# Nanobody design against a regulatory LuxR family protein

The target was a bacterial regulatory protein of the LuxR family.

Target sequence: MRTIPRGPQAATRAHPAGLTSRQADVLDLLAEGLTNAEIAERLVVSVRTVDHHVSTILGNLGVPSRRHASRLARTLASA

Starting nanobody, numbered sequentially along the chain: QVQLVESGGGLVQAGGSLRLSCAASGRTDDVLLTAWFRQAPGKEREFVAAVLNNGGAKYADSVKGRFTISRDNAKNTVFLQMNSLKPEDTAVYYCAALRGGRSYRDASNYDYWGQGTQVTVSS

All structures and changes in binding described here were predicted by computation, and none was measured.

## 1. Leu32Gln and Asn54Glu

Together, Leu32Gln in CDR1 and Asn54Glu in CDR2 were predicted to destabilize the complex greatly. Leu32 had rested against the target's helical residues His68, Arg71 and Leu72. Asn54 had hydrogen-bonded to the target backbone at Ala17 and Asn60 while lying against Asn60 and Leu61. The variant could not be placed reliably, and either change might have been responsible. The starting design remained the running best.

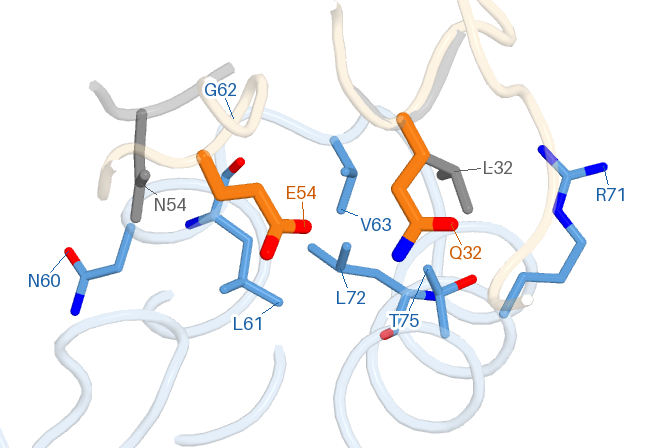
Leu32Gln and Asn54Glu laid onto the earlier pose near target Asn60, Leu61, Arg71 and Leu72, with old side chains gray, new ones orange and target residues blue. Only one of the repeated predictions is pictured each time, with dashes for its possible hydrogen bonds; only those that persist from model to model count as bonds in the text.

## 2. Leu32Asp

Leu32Asp alone was predicted to destabilize the complex and was discarded. The binding geometry became uncertain, but aspartate is shorter than leucine and costly to strip of water. The target surface around Leu72 therefore seemed to favor nonpolar contact, despite the positive charge of its neighbor Arg71.

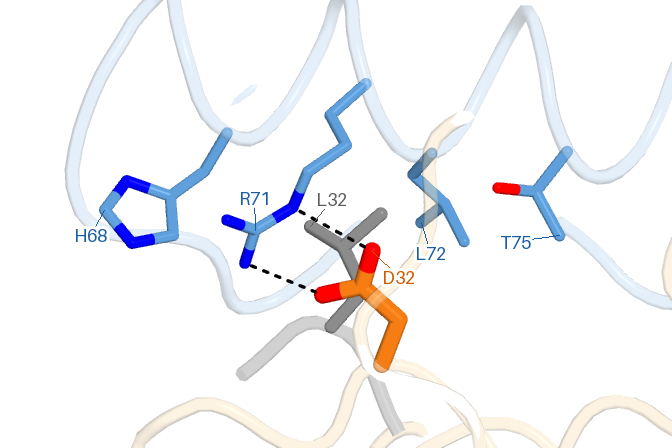
Leu32Asp with target His68, Arg71, Leu72 and Thr75.

## 3. Leu32Glu and Arg99Ser

Combining Leu32Glu with Arg99Ser in CDR3 was predicted to destabilize the complex, leaving the running best unchanged. Arg99 had hydrogen-bonded through its backbone to target Arg71, and no dependable model showed whether serine did so. Glutamate again put a charge in place of the nonpolar Leu32, a plausible cause that was not isolated here.

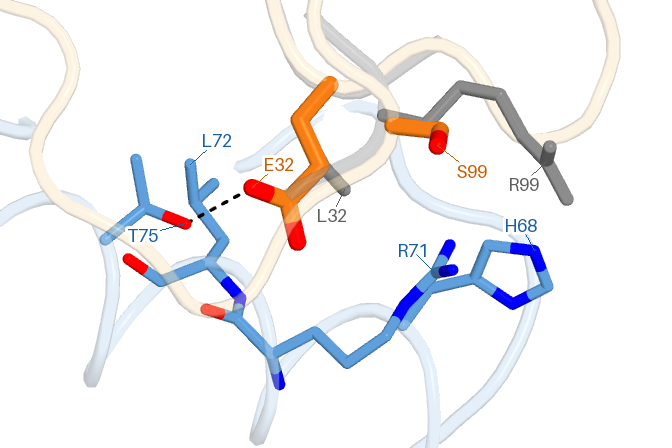
Leu32Glu and Arg99Ser with target His68, Arg71, Leu72 and Thr75.

## 4. Leu32Tyr and Ser103Pro

The design carrying Leu32Tyr and the CDR3 change Ser103Pro was predicted to destabilize the complex severely and was dropped. Ser103 had only grazed target Thr75, Ser78 and Ala79. Tyrosine may have been too bulky for the leucine site, or proline may have distorted CDR3. With the arrangement unresolved, these explanations could not be separated.

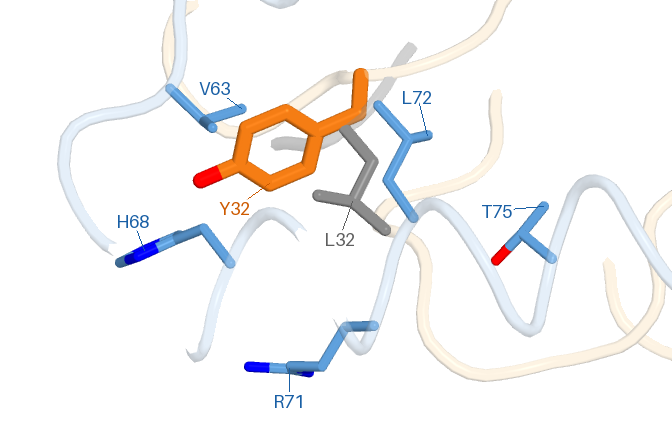
Leu32Tyr with target Val63, His68, Arg71, Leu72 and Thr75.

## 5. Asn53Gln and Asn54Asp

The adjacent CDR2 changes Asn53Gln and Asn54Asp were predicted to destabilize the complex greatly, so neither was kept. Asn53 had lain against target Gly62 and hydrogen-bonded to its backbone. No reliable placement emerged. Glutamine lengthened the side chain at 53, while aspartate removed the amide donor at 54, which probably served the bonds to the target backbone.

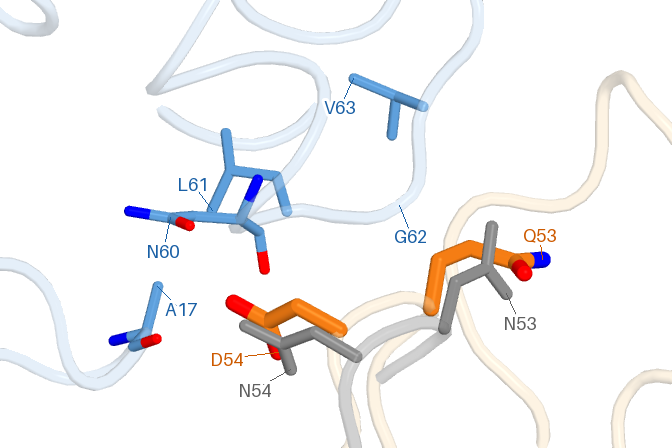
Asn53Gln and Asn54Asp laid onto the earlier pose near target Ala17, Asn60, Leu61 and Gly62.

## 6. Leu52Met and Asp106Tyr

Leu52Met in CDR2, with Asp106Tyr in CDR3, was predicted to stabilize the complex, and this design became the running best. Leu52 had contacted target Ala17 and Leu76, and the longer, flexible methionine also reached Leu72. This apparently outweighed the loss of binder Asn54's packing against target Asn60 and of binder Lys58's hydrogen bond to the target Pro16 backbone. Neither residue at 106 made steady contact, so methionine offered the likelier explanation, although an indirect effect of tyrosine remained possible.

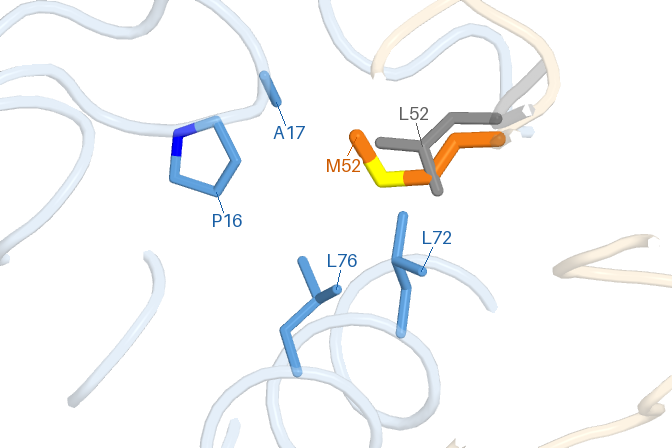
Leu52Met with target Pro16, Ala17, Leu72 and Leu76.

## 7. Gly56Ala and Gly101Pro

Gly56Ala in CDR2 and Gly101Pro in CDR3 were jointly predicted to destabilize the complex severely and were set aside. Gly56 had only brushed target Pro16, whereas the Gly101 backbone had hydrogen-bonded to target Thr75. The variant's position was uncertain. Glycine permits backbone angles that other residues disfavor, so either change could have strained its loop.

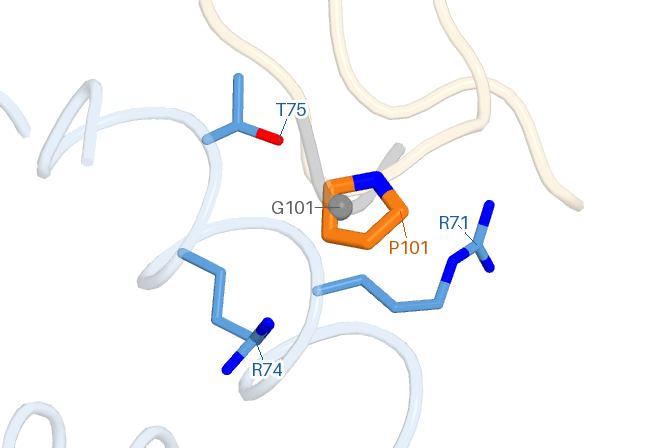
Gly101Pro with target Arg71, Arg74 and Thr75.

## 8. Lys58Leu and Arg99Glu

Introducing Lys58Leu in CDR2 together with Arg99Glu was predicted to stabilize the complex, and both were carried forward. Direct contacts did not explain the gain. Leu58 only skimmed target Pro16 and Leu76, where lysine had packed against Pro16, and Glu99 lacked the earlier backbone bond to target Arg71. Elsewhere, binder Leu98 settled against target Thr75, and the backbone bond to that threonine passed from Gly101 to Gly100. Removing positive charge near an arginine-bearing helix may also have helped.

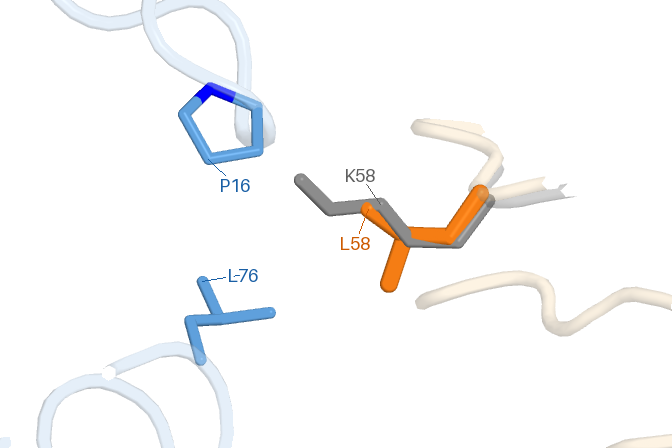
Lys58Leu with target Pro16 and Leu76.

## 9. Asn53Leu

On its own, Asn53Leu was predicted to stabilize the complex, giving a new running best. The hydrogen bond to the target Gly62 backbone gave way to light contact with Leu61, Gly62 and Val63, and binder Leu58 now sat firmly against target Pro16. An exposed hydrogen bond competes with water and can be worth little, so leucine may simply have suited this largely nonpolar stretch better.

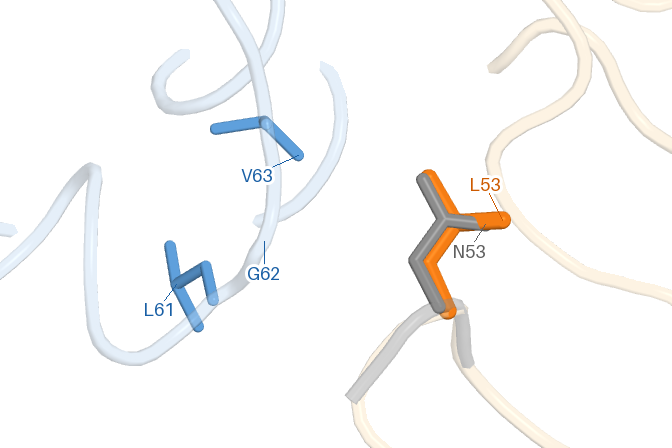
Asn53Leu with target Leu61, Gly62 and Val63.

## 10. Leu98Asn

Leu98Asn in CDR3 was predicted to leave the stability of the complex essentially unchanged, and leucine was retained. Leucine had packed against target Thr75, whereas asparagine made only a glancing contact. That packing therefore appeared to contribute little.

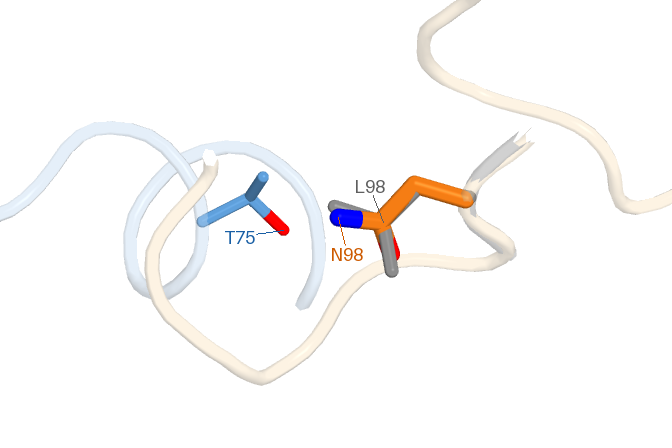
Leu98Asn with target Thr75.

## 11. Asn54Arg and Glu99Ala

Asn54Arg paired with Glu99Ala was predicted to destabilize the complex greatly and was not adopted. In the running best, Asn54 still bonded to the target backbone at Ala17 and Asn60, and position 99 had regained its backbone bond to target Arg71. The variant gave no trustworthy arrangement. Arginine was plausibly too long to replace asparagine, although the lost glutamate might also have mattered.

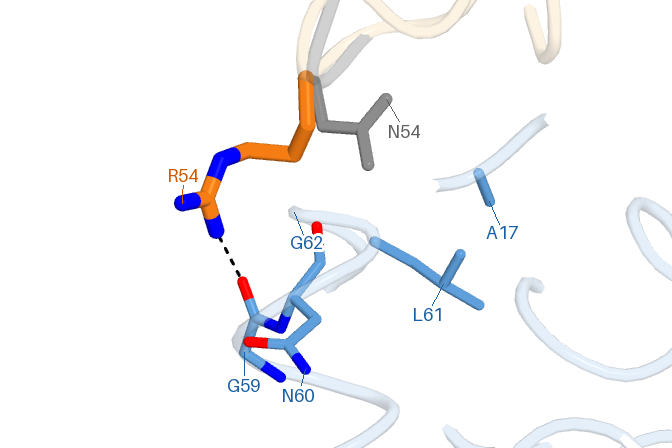
Asn54Arg with target Ala17, Gly59, Asn60, Leu61 and Gly62.

## 12. Leu58Met and Gly101Glu

The combination of Leu58Met and Gly101Glu was predicted to destabilize the complex severely, and the running best stood. Leu58 had rested on target Pro16, while the Gly101 backbone now bonded to the backbone of target Arg71 and to Thr75. The new contacts could not be established. Adding a side chain at such a close approach seemed more disruptive than exchanging leucine for methionine, but neither change was tested alone.

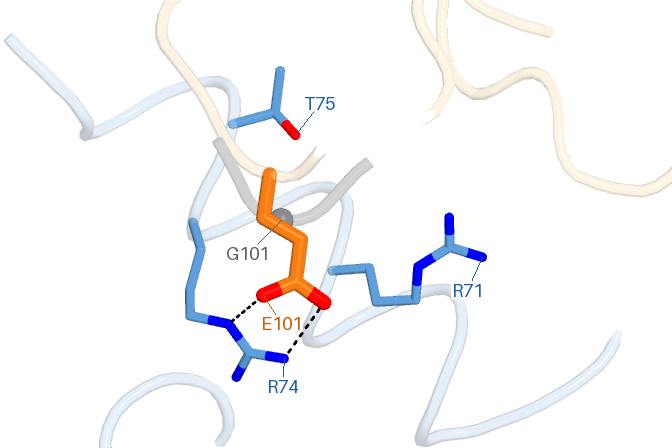
Gly101Glu with target Arg71, Arg74 and Thr75.

## 13. Met52Leu and Leu53Asn

Met52Leu and Leu53Asn, which restored the starting residues, were predicted to destabilize the complex and were rejected. Methionine had by then spanned target Pro16, Ala17, Leu72 and Leu76, whereas leucine reached only Ala17 and Leu76. Asn53 recovered its bond to the target Gly62 backbone, but binder Glu99 lost its bond to target Arg71. The result was consistent with nonpolar coverage mattering more than the recovered bond.

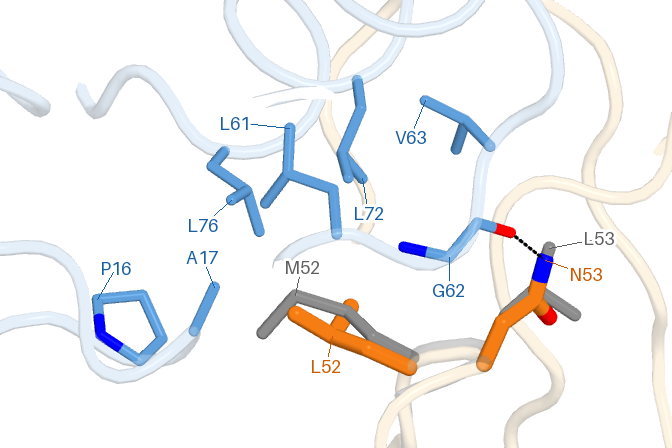
Met52Leu and Leu53Asn with target Pro16, Ala17, Leu61, Gly62, Val63, Leu72 and Leu76.

## 14. Met52Pro and Ser103Asp

Met52Pro with Ser103Asp was predicted to destabilize the complex greatly, and both were discarded. Ser103 had made only marginal contact with target Arg74, Thr75 and Ala77. Although the variant could not be positioned with confidence, proline lacks methionine's reach into the nonpolar patch and may also have disturbed the CDR2 backbone. A cost from aspartate could not be excluded.

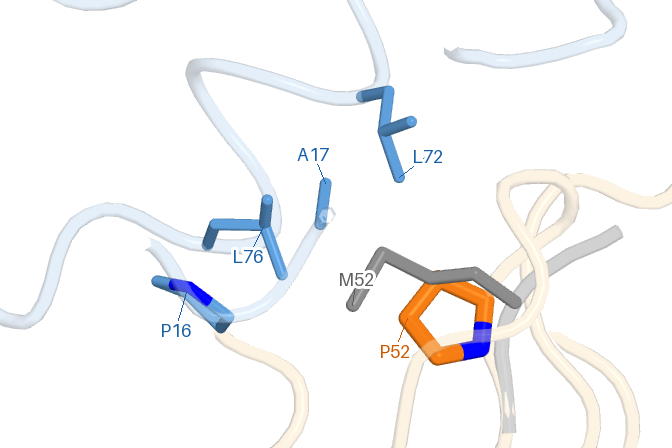
Met52Pro laid onto the earlier pose near target Pro16, Ala17, Leu72 and Leu76.

## 15. Asn54Arg

Asn54Arg by itself was predicted to destabilize the complex severely and was not kept. Arginine bonded to the target Gly59 backbone and lay against Leu61 and Gly62, but the bonds to Ala17 and Asn60 disappeared. Binder Leu32 also lost its packing against target His68. The compact amide thus appeared to hold the loop in a way that arginine could not, and this change alone could account for the loss in design 11.

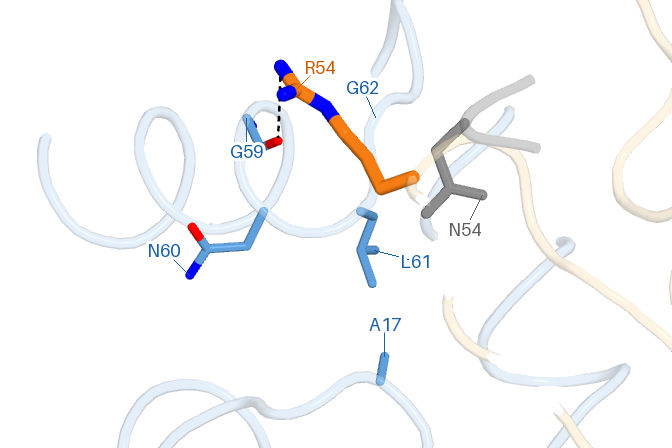
Asn54Arg with target Ala17, Gly59, Asn60, Leu61 and Gly62.

## 16. Glu99Ile

Glu99Ile was predicted to destabilize the complex, so glutamate was retained. The backbone bond to target Arg71 was reduced to a faint contact, and binder Leu32 no longer packed against target His68. Because that bond did not involve the side chain, the effect was probably indirect: β-branched isoleucine may have shifted the loop, or the negative charge may have favored approach to the arginine.

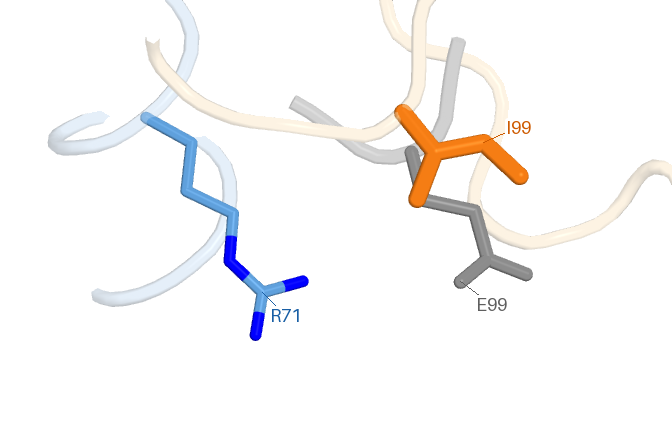
Glu99Ile with target Arg71.

## The final design and the preferences of the target

Design 9 was the best overall, carrying Leu52Met, Asn53Leu, Lys58Leu, Arg99Glu and Asp106Tyr. It was predicted to stabilize the complex greatly relative to the start, with moderate confidence in the modelled interface.

Final sequence: QVQLVESGGGLVQAGGSLRLSCAASGRTDDVLLTAWFRQAPGKEREFVAAVMLNGGALYADSVKGRFTISRDNAKNTVFLQMNSLKPEDTAVYYCAALEGGRSYRYASNYDYWGQGTQVTVSS

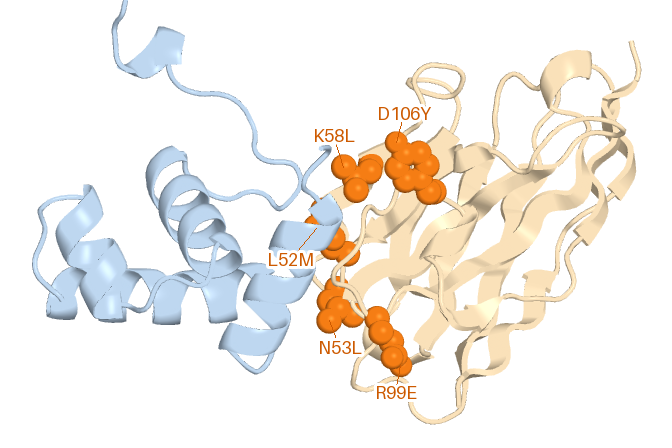
The final complex, with the target pale blue, the binder pale orange and side chains that differ from the start as orange spheres.

The predictions favored nonpolar side chains across the center of the site: Leu32 against target His68, Arg71 and Leu72, and Met52 between the target's Pro16–Ala17 loop and its helical Leu72 and Leu76. Leucine was preferred to asparagine at binder position 53, and Leu58 covered target Pro16. The main polar anchor appeared to be Asn54, whose small amide linked the target backbone at Ala17 and Asn60. Binder Asp30, which was never varied, hydrogen-bonded to target His68.

CDR3 engaged the target helix largely through its backbone, with Glu99 bonding to Arg71 and Gly101 to Arg71 and Thr75. Binder Tyr104, also never varied, added a backbone bond to target Thr75 and packed against Thr75 and Leu76. Position 98 tolerated either leucine or asparagine.

The clearest changes to avoid, according to the predictions, were aspartate at binder position 32, arginine at 54 and isoleucine at 99. Paired changes argued more tentatively against other polar or bulky residues at 32, acids at 54, proline at 52 or 103, and replacement of Gly101.